# Shaping a minibinder against a streptococcal thioredoxin domain

The target is a thioredoxin domain-containing protein from Streptococcus.

Target sequence: MDFQEAVSGFEEISISTLEQKLNSEDTIIVFFGRSTCPYCRRFAPKLAQVAQEKALQVYFIDTDNLVDFEDIQDFRYQYGIKTVPGLLVGNTESVEVVCDSSLSPTEIATFILGGAEK

Starting binder sequence: HKIDAGGKRYTVDRDNPITPEESLEALLEDLEWIRDNPDAEEAAGFDREDLEAQIRFLRRRLRRRR

A model of the two together, with the target as the first chain:
């Protein structure tokens, strides 16, 4: 599975939409990455596997999006998303972030499910 | 440093996110440390071009505020 196939199952959103979803009671899962990054290309298929196996909705912020660039950077500074690939799980109460392309599918699943706890 | 050579996981308080203005200089130092530390890329694997873009943008933002 390549990067485009992996992210085709995700929903690309703007930072404005992301902030709206974080203010809901629902827990959301957001991937930060870009297609030309070798580590993002290794991470995204693992995330897509977990999302498919567990029927999870994953949102995607493309860090190559020049229109939204400044908003993406401001959000990343606020939440400590220092590197990509980045994975965020959050809701109105808390946000968990991991920036580690070496995570296995099992470790990704553990992070997502553990991050949903309050 | 806040990000060491291993992968990083954070819990972020929604009432106090990381970026008050005085914290942006500390964040820049952390990003520059990551950029210059070969062990960080090996341990966590990250996009170097993305990191460089962040550093440039943050430096520009800090200059506008001073």
């Amino acid at each position: 599975m390549d990067f485009q196939e992996a992210v085709s199952g995700f929903e690309e959103i703007s930072i404005s939409t992301l902030e709206q979803k974080l203010n809901s009671e629902d827990t959301i899962i957001v991937f930060f990455g870009r297609s030309t990054c070798p580590y993002c290309r290794r991470f995204a298929p693992k995330l897509a596997q977990v999302a498919q196996e567990k029927a999870l909705q994953v949102y995607f912020i493309d860090t190559d999006n020049l229109v939204d660039f400044e908003d993406i950077q401001d959000f990343r500074y606020q939440y400590g998303i220092k590197t990509v690939p980045g994975l965020l799980v959050g809701n109105t109460e808390s946000v968990e972030v991991v920036c580690d392309s070496s995570l296995s599918p099992t470790e990704i699943a553990t992070f997502i499910l553990g991050g949903a706890e309050k | 440093h806040k990000i060491d050579a291993g992968g990083k996981r954070y819990t972020v308080d929604r009432d106090n996110p990381i970026t008050p203005e005085e914290s942006l200089e500390a964040l820049l130092e952390d990003l520059e440390w990551i950029r210059d530390n070969p062990d960080a890329e090996e341990a966590a694997g990250f996009d170097r071009e993305d990191l460089e873009a962040q550093i440039r943008f943050l430096r520009r933002r800090l200059r506008r505020r001073r």

All structures here are computed, and every statement about binding is a prediction drawn from a modelled interface, not a measurement.

## Polar residues of the binder's second helix

The first mutant changes binder Gln54 to Leu. The glutamine rests against target Arg76 and hydrogen-bonds to the backbone of target Lys82, while its own backbone bonds to target Tyr77. The replacement is predicted to be very harmful, so the starting sequence remains the working design. The mutant cannot be placed reliably on the target. A likely reason is that leucine cannot supply the amide's hydrogen bond.

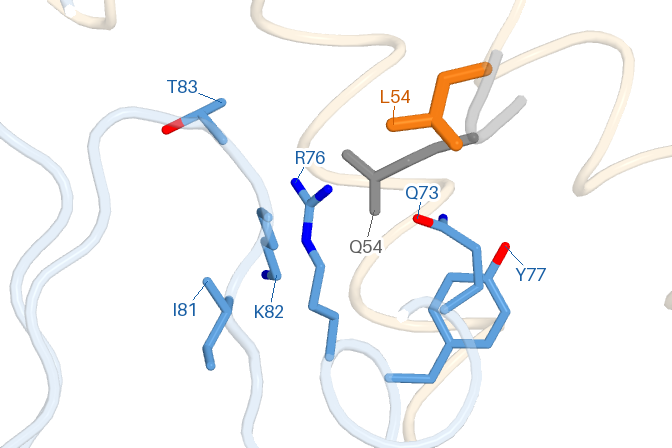
Binder Gln54 (gray) to Leu (orange), overlaid on the earlier pose, with target residues including Arg76, Tyr77 and Lys82 in blue. These views use one predicted model apiece and draw its polar contacts as dashes; some don't hold up in repeat predictions, and the text doesn't count them.

Binder Asp50 forms a salt bridge with target Arg76 and touches target Val84. Changing Asp50 to Glu makes the modelled interaction much weaker, and Asp stays. No dependable complex emerges. Since the charge is preserved, the extra methylene probably crowds the site or misplaces the carboxylate.

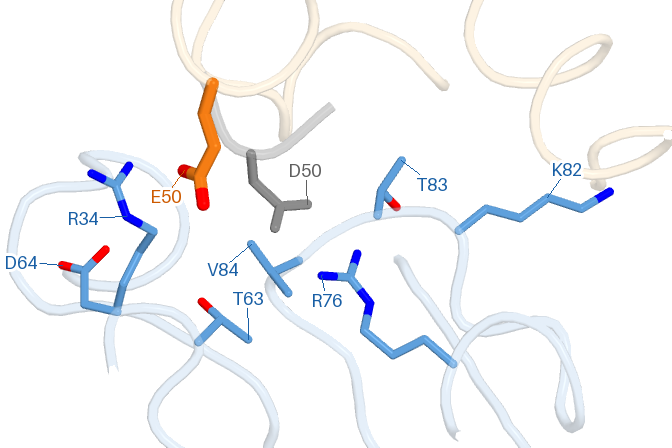
Binder Asp50 to Glu, overlaid on the earlier pose near target Arg34, Arg76 and Val84.

Changing binder Asp50 to Ile offers the same target partners, Arg76 and Val84, a hydrophobic side chain. This mutant is predicted to bind far more weakly and is dropped. Its placement is also uncertain. Together, the two replacements suggest that this site needs both negative charge and short reach.

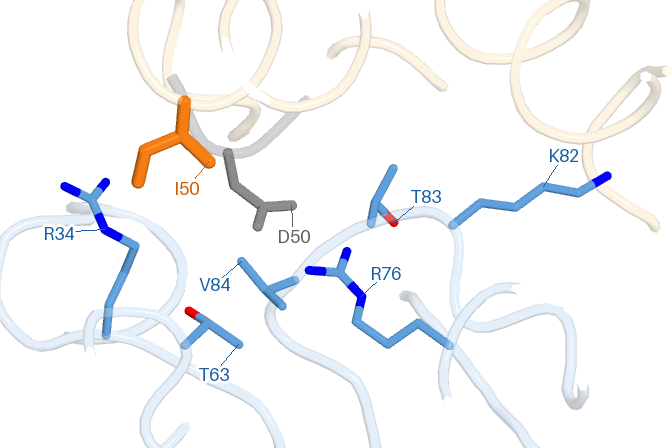
Binder Asp50 to Ile, overlaid on the earlier pose near target Arg34, Arg76 and Val84.

## The binder's amino-terminal loop

Binder Thr11 lies against target Glu96 and hydrogen-bonds to it. Thr11 to Ser is predicted to be harmless, but brings no gain and is not kept. Serine retains the hydrogen bond, suggesting that threonine's methyl group adds little.

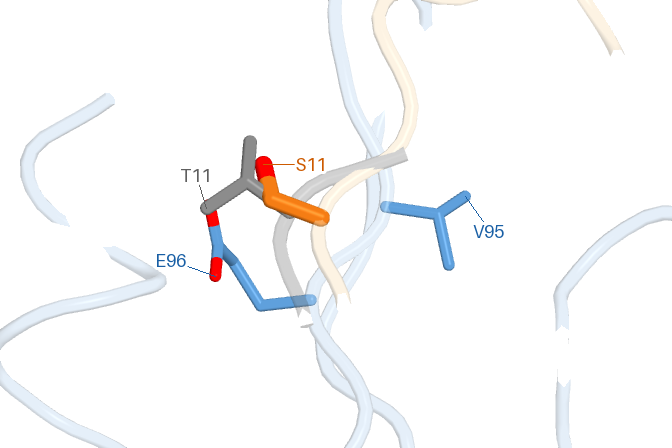
Binder Thr11 to Ser beside target Val95 and Glu96.

The next mutant changes binder Ile18 to Leu, where isoleucine only grazes the target stretch from Tyr77 to Gly80. Predicted binding is about the same, and Ile stays. Leucine makes no lasting contact, and there was probably little to lose.

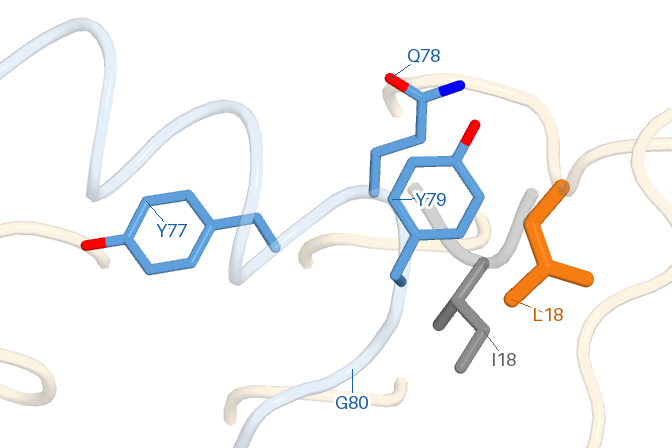
Binder Ile18 to Leu near target Tyr77, Gln78, Tyr79 and Gly80.

## Around target Arg34, Lys82 and Val84

Changing binder Asp47 to Ile alters a residue that forms a salt bridge with target Arg34, touches target Cys37 and Val84, and shares a backbone hydrogen bond with that valine. The mutant is predicted to bind better and becomes the working design. Ile47 merely brushes target Thr83. Elsewhere, binder Tyr10 gains a hydrogen bond to target Lys82 and binder Ile18 settles against target Gln78, while hydrogen bonds to target Tyr79 and Ser101 are lost. The local contacts do not explain the gain, which may reflect a shift in how the binder sits.

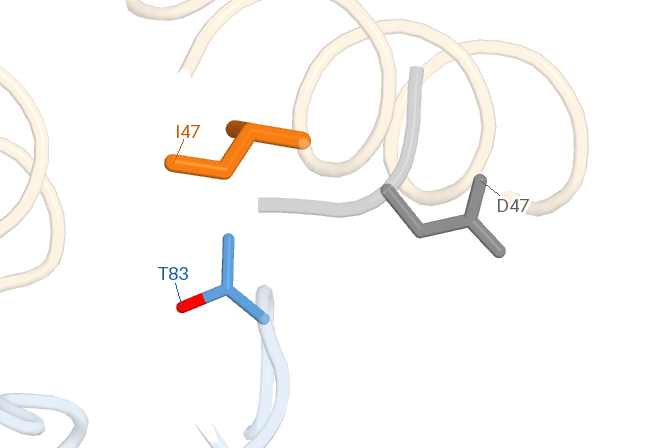
Binder Asp47 to Ile near target Thr83, with the old binder overlaid on the new pose.

A double mutant changes binder Asp4 to Phe and Leu51 to Asp. Asp4 hydrogen-bonds to target Ser101, close to the like charge of target Asp100, and Leu51 touches target Lys82. The modelled interaction gets weaker, so neither replacement is kept. Neither new residue holds a target contact, and binder Tyr10 lets go of Lys82. The lost hydrogen bond or the charge in place of leucine could be responsible, but the effects cannot be separated.

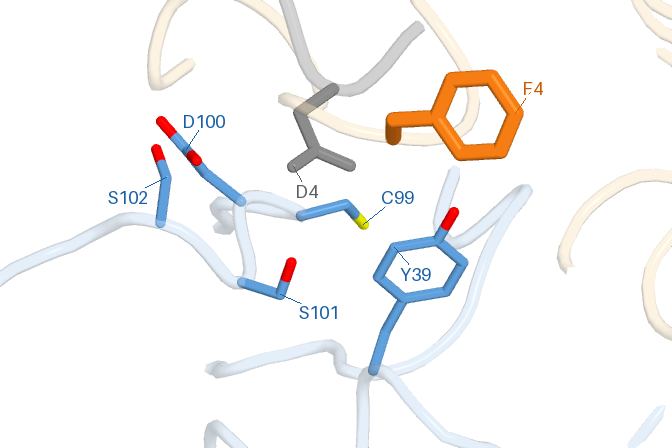
Binder Asp4 to Phe near target Tyr39, Asp100 and Ser101.

## Along the target strand toward Asp100

Binder Thr11 to Ser returns in the new working design, where threonine simply rests against target Glu96. Again the replacement is predicted to be harmless and is not retained. Serine hydrogen-bonds to Glu96, apparently an even trade for the packing.

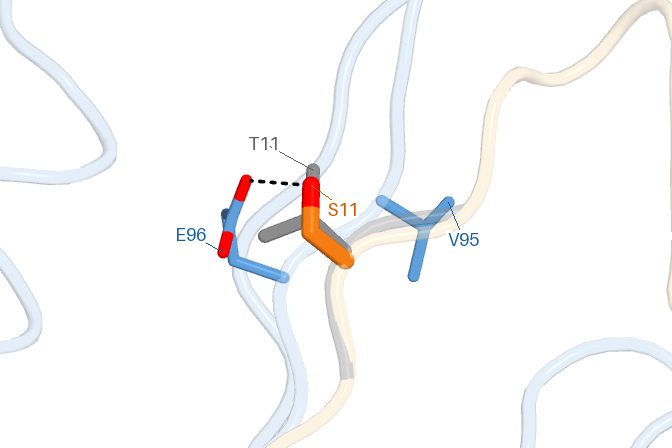
Binder Thr11 to Ser with target Val95 and Glu96.

Binder Lys8 lightly touches target Val97, Val98 and Cys99. With Lys8 to Arg, the modelled interaction is essentially unchanged, and Lys stays. Arginine makes a backbone hydrogen bond with Cys99 and a salt bridge with target Asp100. Such charge pairs can add little when water competes for them, which may be the case here.

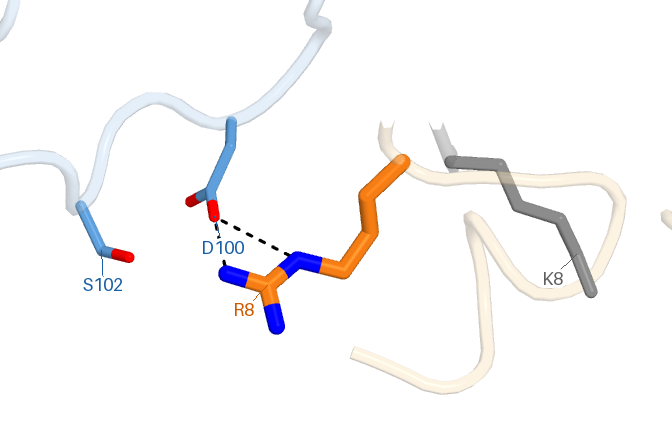
Binder Lys8 to Arg near target Asp100 and Ser102.

## Binder loops and their neighbouring helices

Binder Ala43 touches target Tyr39 and hydrogen-bonds to it through its backbone. The Ala43 to Leu mutant is predicted to bind about equally well and is set aside. Both contacts persist, so the larger side chain seems to find nothing more to grip.

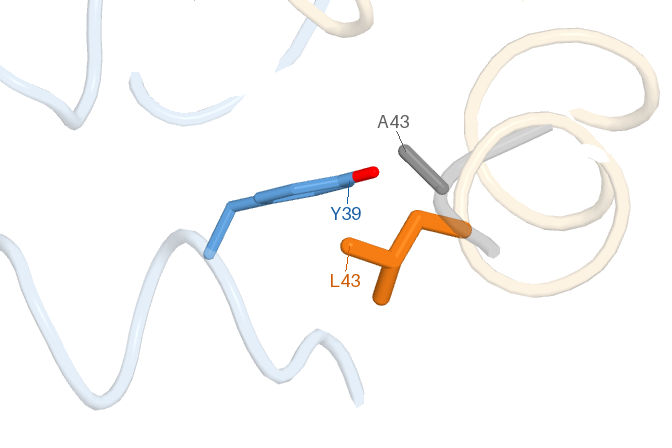
Binder Ala43 to Leu beside target Tyr39.

Another mutant combines binder Val12 to Met with Asp50 to Tyr. Val12 touches target Tyr79 and pairs its backbone with target Val95. Asp50 now bridges target Arg34 and Arg76 and hydrogen-bonds to the backbone of target Val84. The pair is predicted to be very harmful and is discarded. No reliable bound arrangement is found. Losing aspartate is a plausible cause, given the other replacements at position 50, though methionine may contribute.

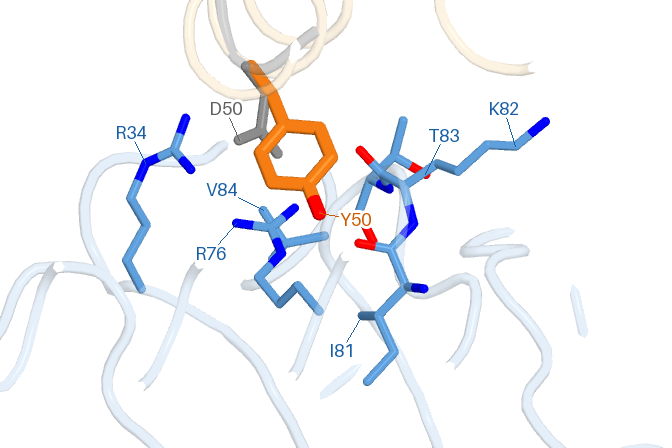
Binder Asp50 to Tyr, overlaid on the earlier pose near target Arg34, Arg76 and Val84.

Asp36, in the binder's first helix, has no persistent target partner. Asp36 to Asn is predicted to be harmless and is not adopted. Asparagine also stays clear of the target, so this charge probably matters little to the interface.

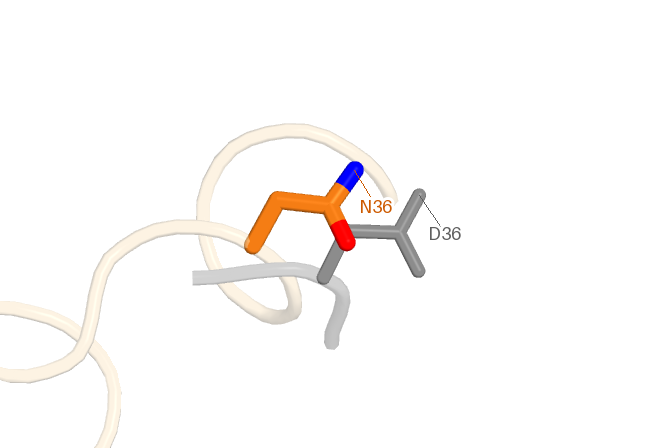
Binder Asp36 to Asn, with the old binder overlaid on the new pose and no target residue close enough to draw.

Binder Arg14 hydrogen-bonds to target Leu22, Asn23 and Glu93 and lies along the target segment from Thr92 to Val95. Changing Arg14 to Trp leaves predicted binding about level, and Arg stays. Tryptophan keeps the bonds to Asn23 and Glu93 and reaches target Glu19, Phe75 and Tyr79. Aromatic packing may compensate for the arginine contacts that disappear.

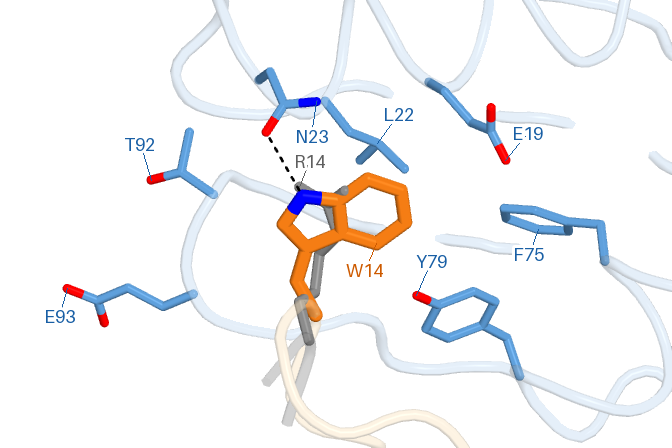
Binder Arg14 to Trp among target Leu22, Asn23, Phe75 and Tyr79.

## The target helices bearing Asp74 and Tyr39

Binder Arg61 forms a salt bridge with target Asp74. Arg61 to Lys is predicted to be helpful and enters the working design. Lysine preserves the bridge and also leans on target Tyr77. Its slimmer side chain probably fits against the ring while still delivering a positive charge.

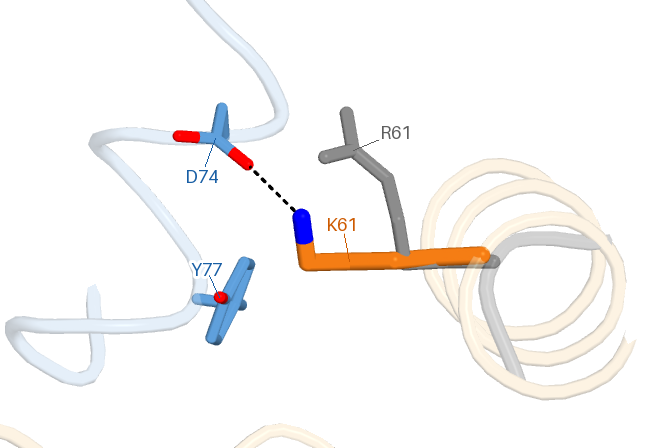
Binder Arg61 to Lys beside target Asp74 and Tyr77.

The next mutant pairs binder Ala43 to Asp with Phe57 to Tyr. In this working design Ala43 has no stable contact, while Phe57 lies across target Glu70, Gln73, Asp74 and Tyr77. The mutant is predicted to bind more tightly, and both replacements are carried forward. Asp43 touches target Pro38 and Tyr39, bonding to the latter through its backbone. Tyr57 gives up the Tyr77 contact but hydrogen-bonds to Asp74. A hydroxyl plausibly suits this polar patch, although either replacement could account for the gain.

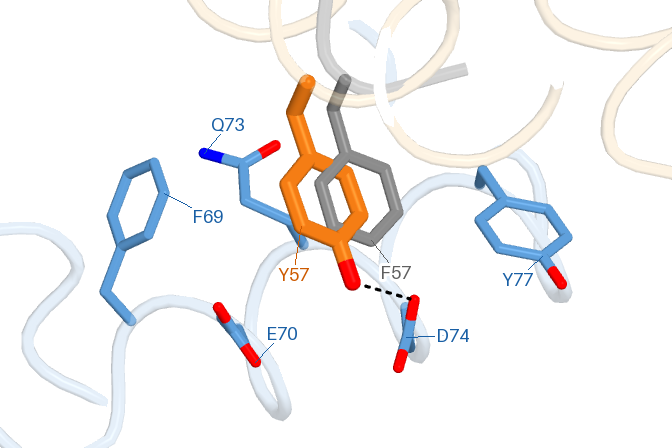
Binder Phe57 to Tyr near target Glu70, Gln73, Asp74 and Tyr77.

Changing binder Val12 to Ala shortens the residue that touches target Tyr79 and pairs with the backbone of target Val95. The modelled interaction gets stronger, and alanine joins the working design. It keeps both contacts and also nestles against Val95. Binder Tyr10 gains packing with target Tyr79 and Val97, and binder Arg14 trades other contacts for a hydrogen bond to Tyr79. The smaller side chain may let this loop lie closer.

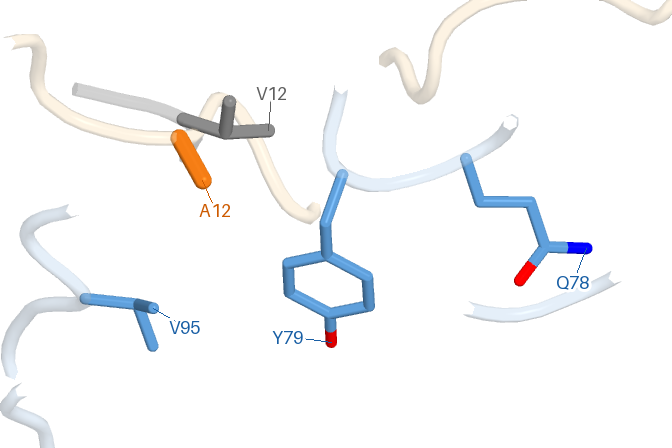
Binder Val12 to Ala near target Gln78, Tyr79 and Val95.

## The interface as a whole

The best design carries Val12 to Ala, Ala43 to Asp, Asp47 to Ile, Phe57 to Tyr and Arg61 to Lys. It is predicted to bind far better than the starting binder.

Final binder sequence: HKIDAGGKRYTADRDNPITPEESLEALLEDLEWIRDNPDAEEDAGFIREDLEAQIRYLRRKLRRRR

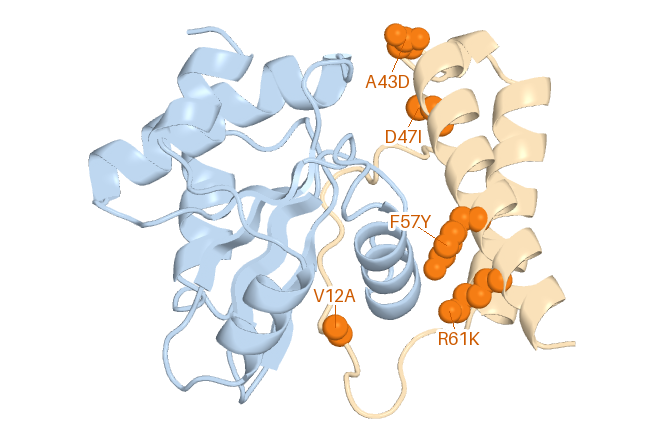
The final complex, with the target pale blue, the binder pale orange and side chains that differ from the start as orange spheres.

The predictions favor precise polar contacts from the binder's second helix: a short acid at position 50 for target Arg34 and Arg76, and glutamine at 54 for the backbone of target Lys82. They prefer isoleucine to aspartate at binder position 47, and lysine at 61 against target Asp74 and Tyr77. Binder Tyr57 and Asp43 are supported only as a pair.

Along the target strand, they favor backbone pairing through binder positions 10 and 12, with a small side chain at 12, while position 14 accepts arginine or tryptophan. They argue against lengthening binder Asp50, putting hydrophobic residues at 50 or 54, or combining phenylalanine at 4 with aspartate at 51.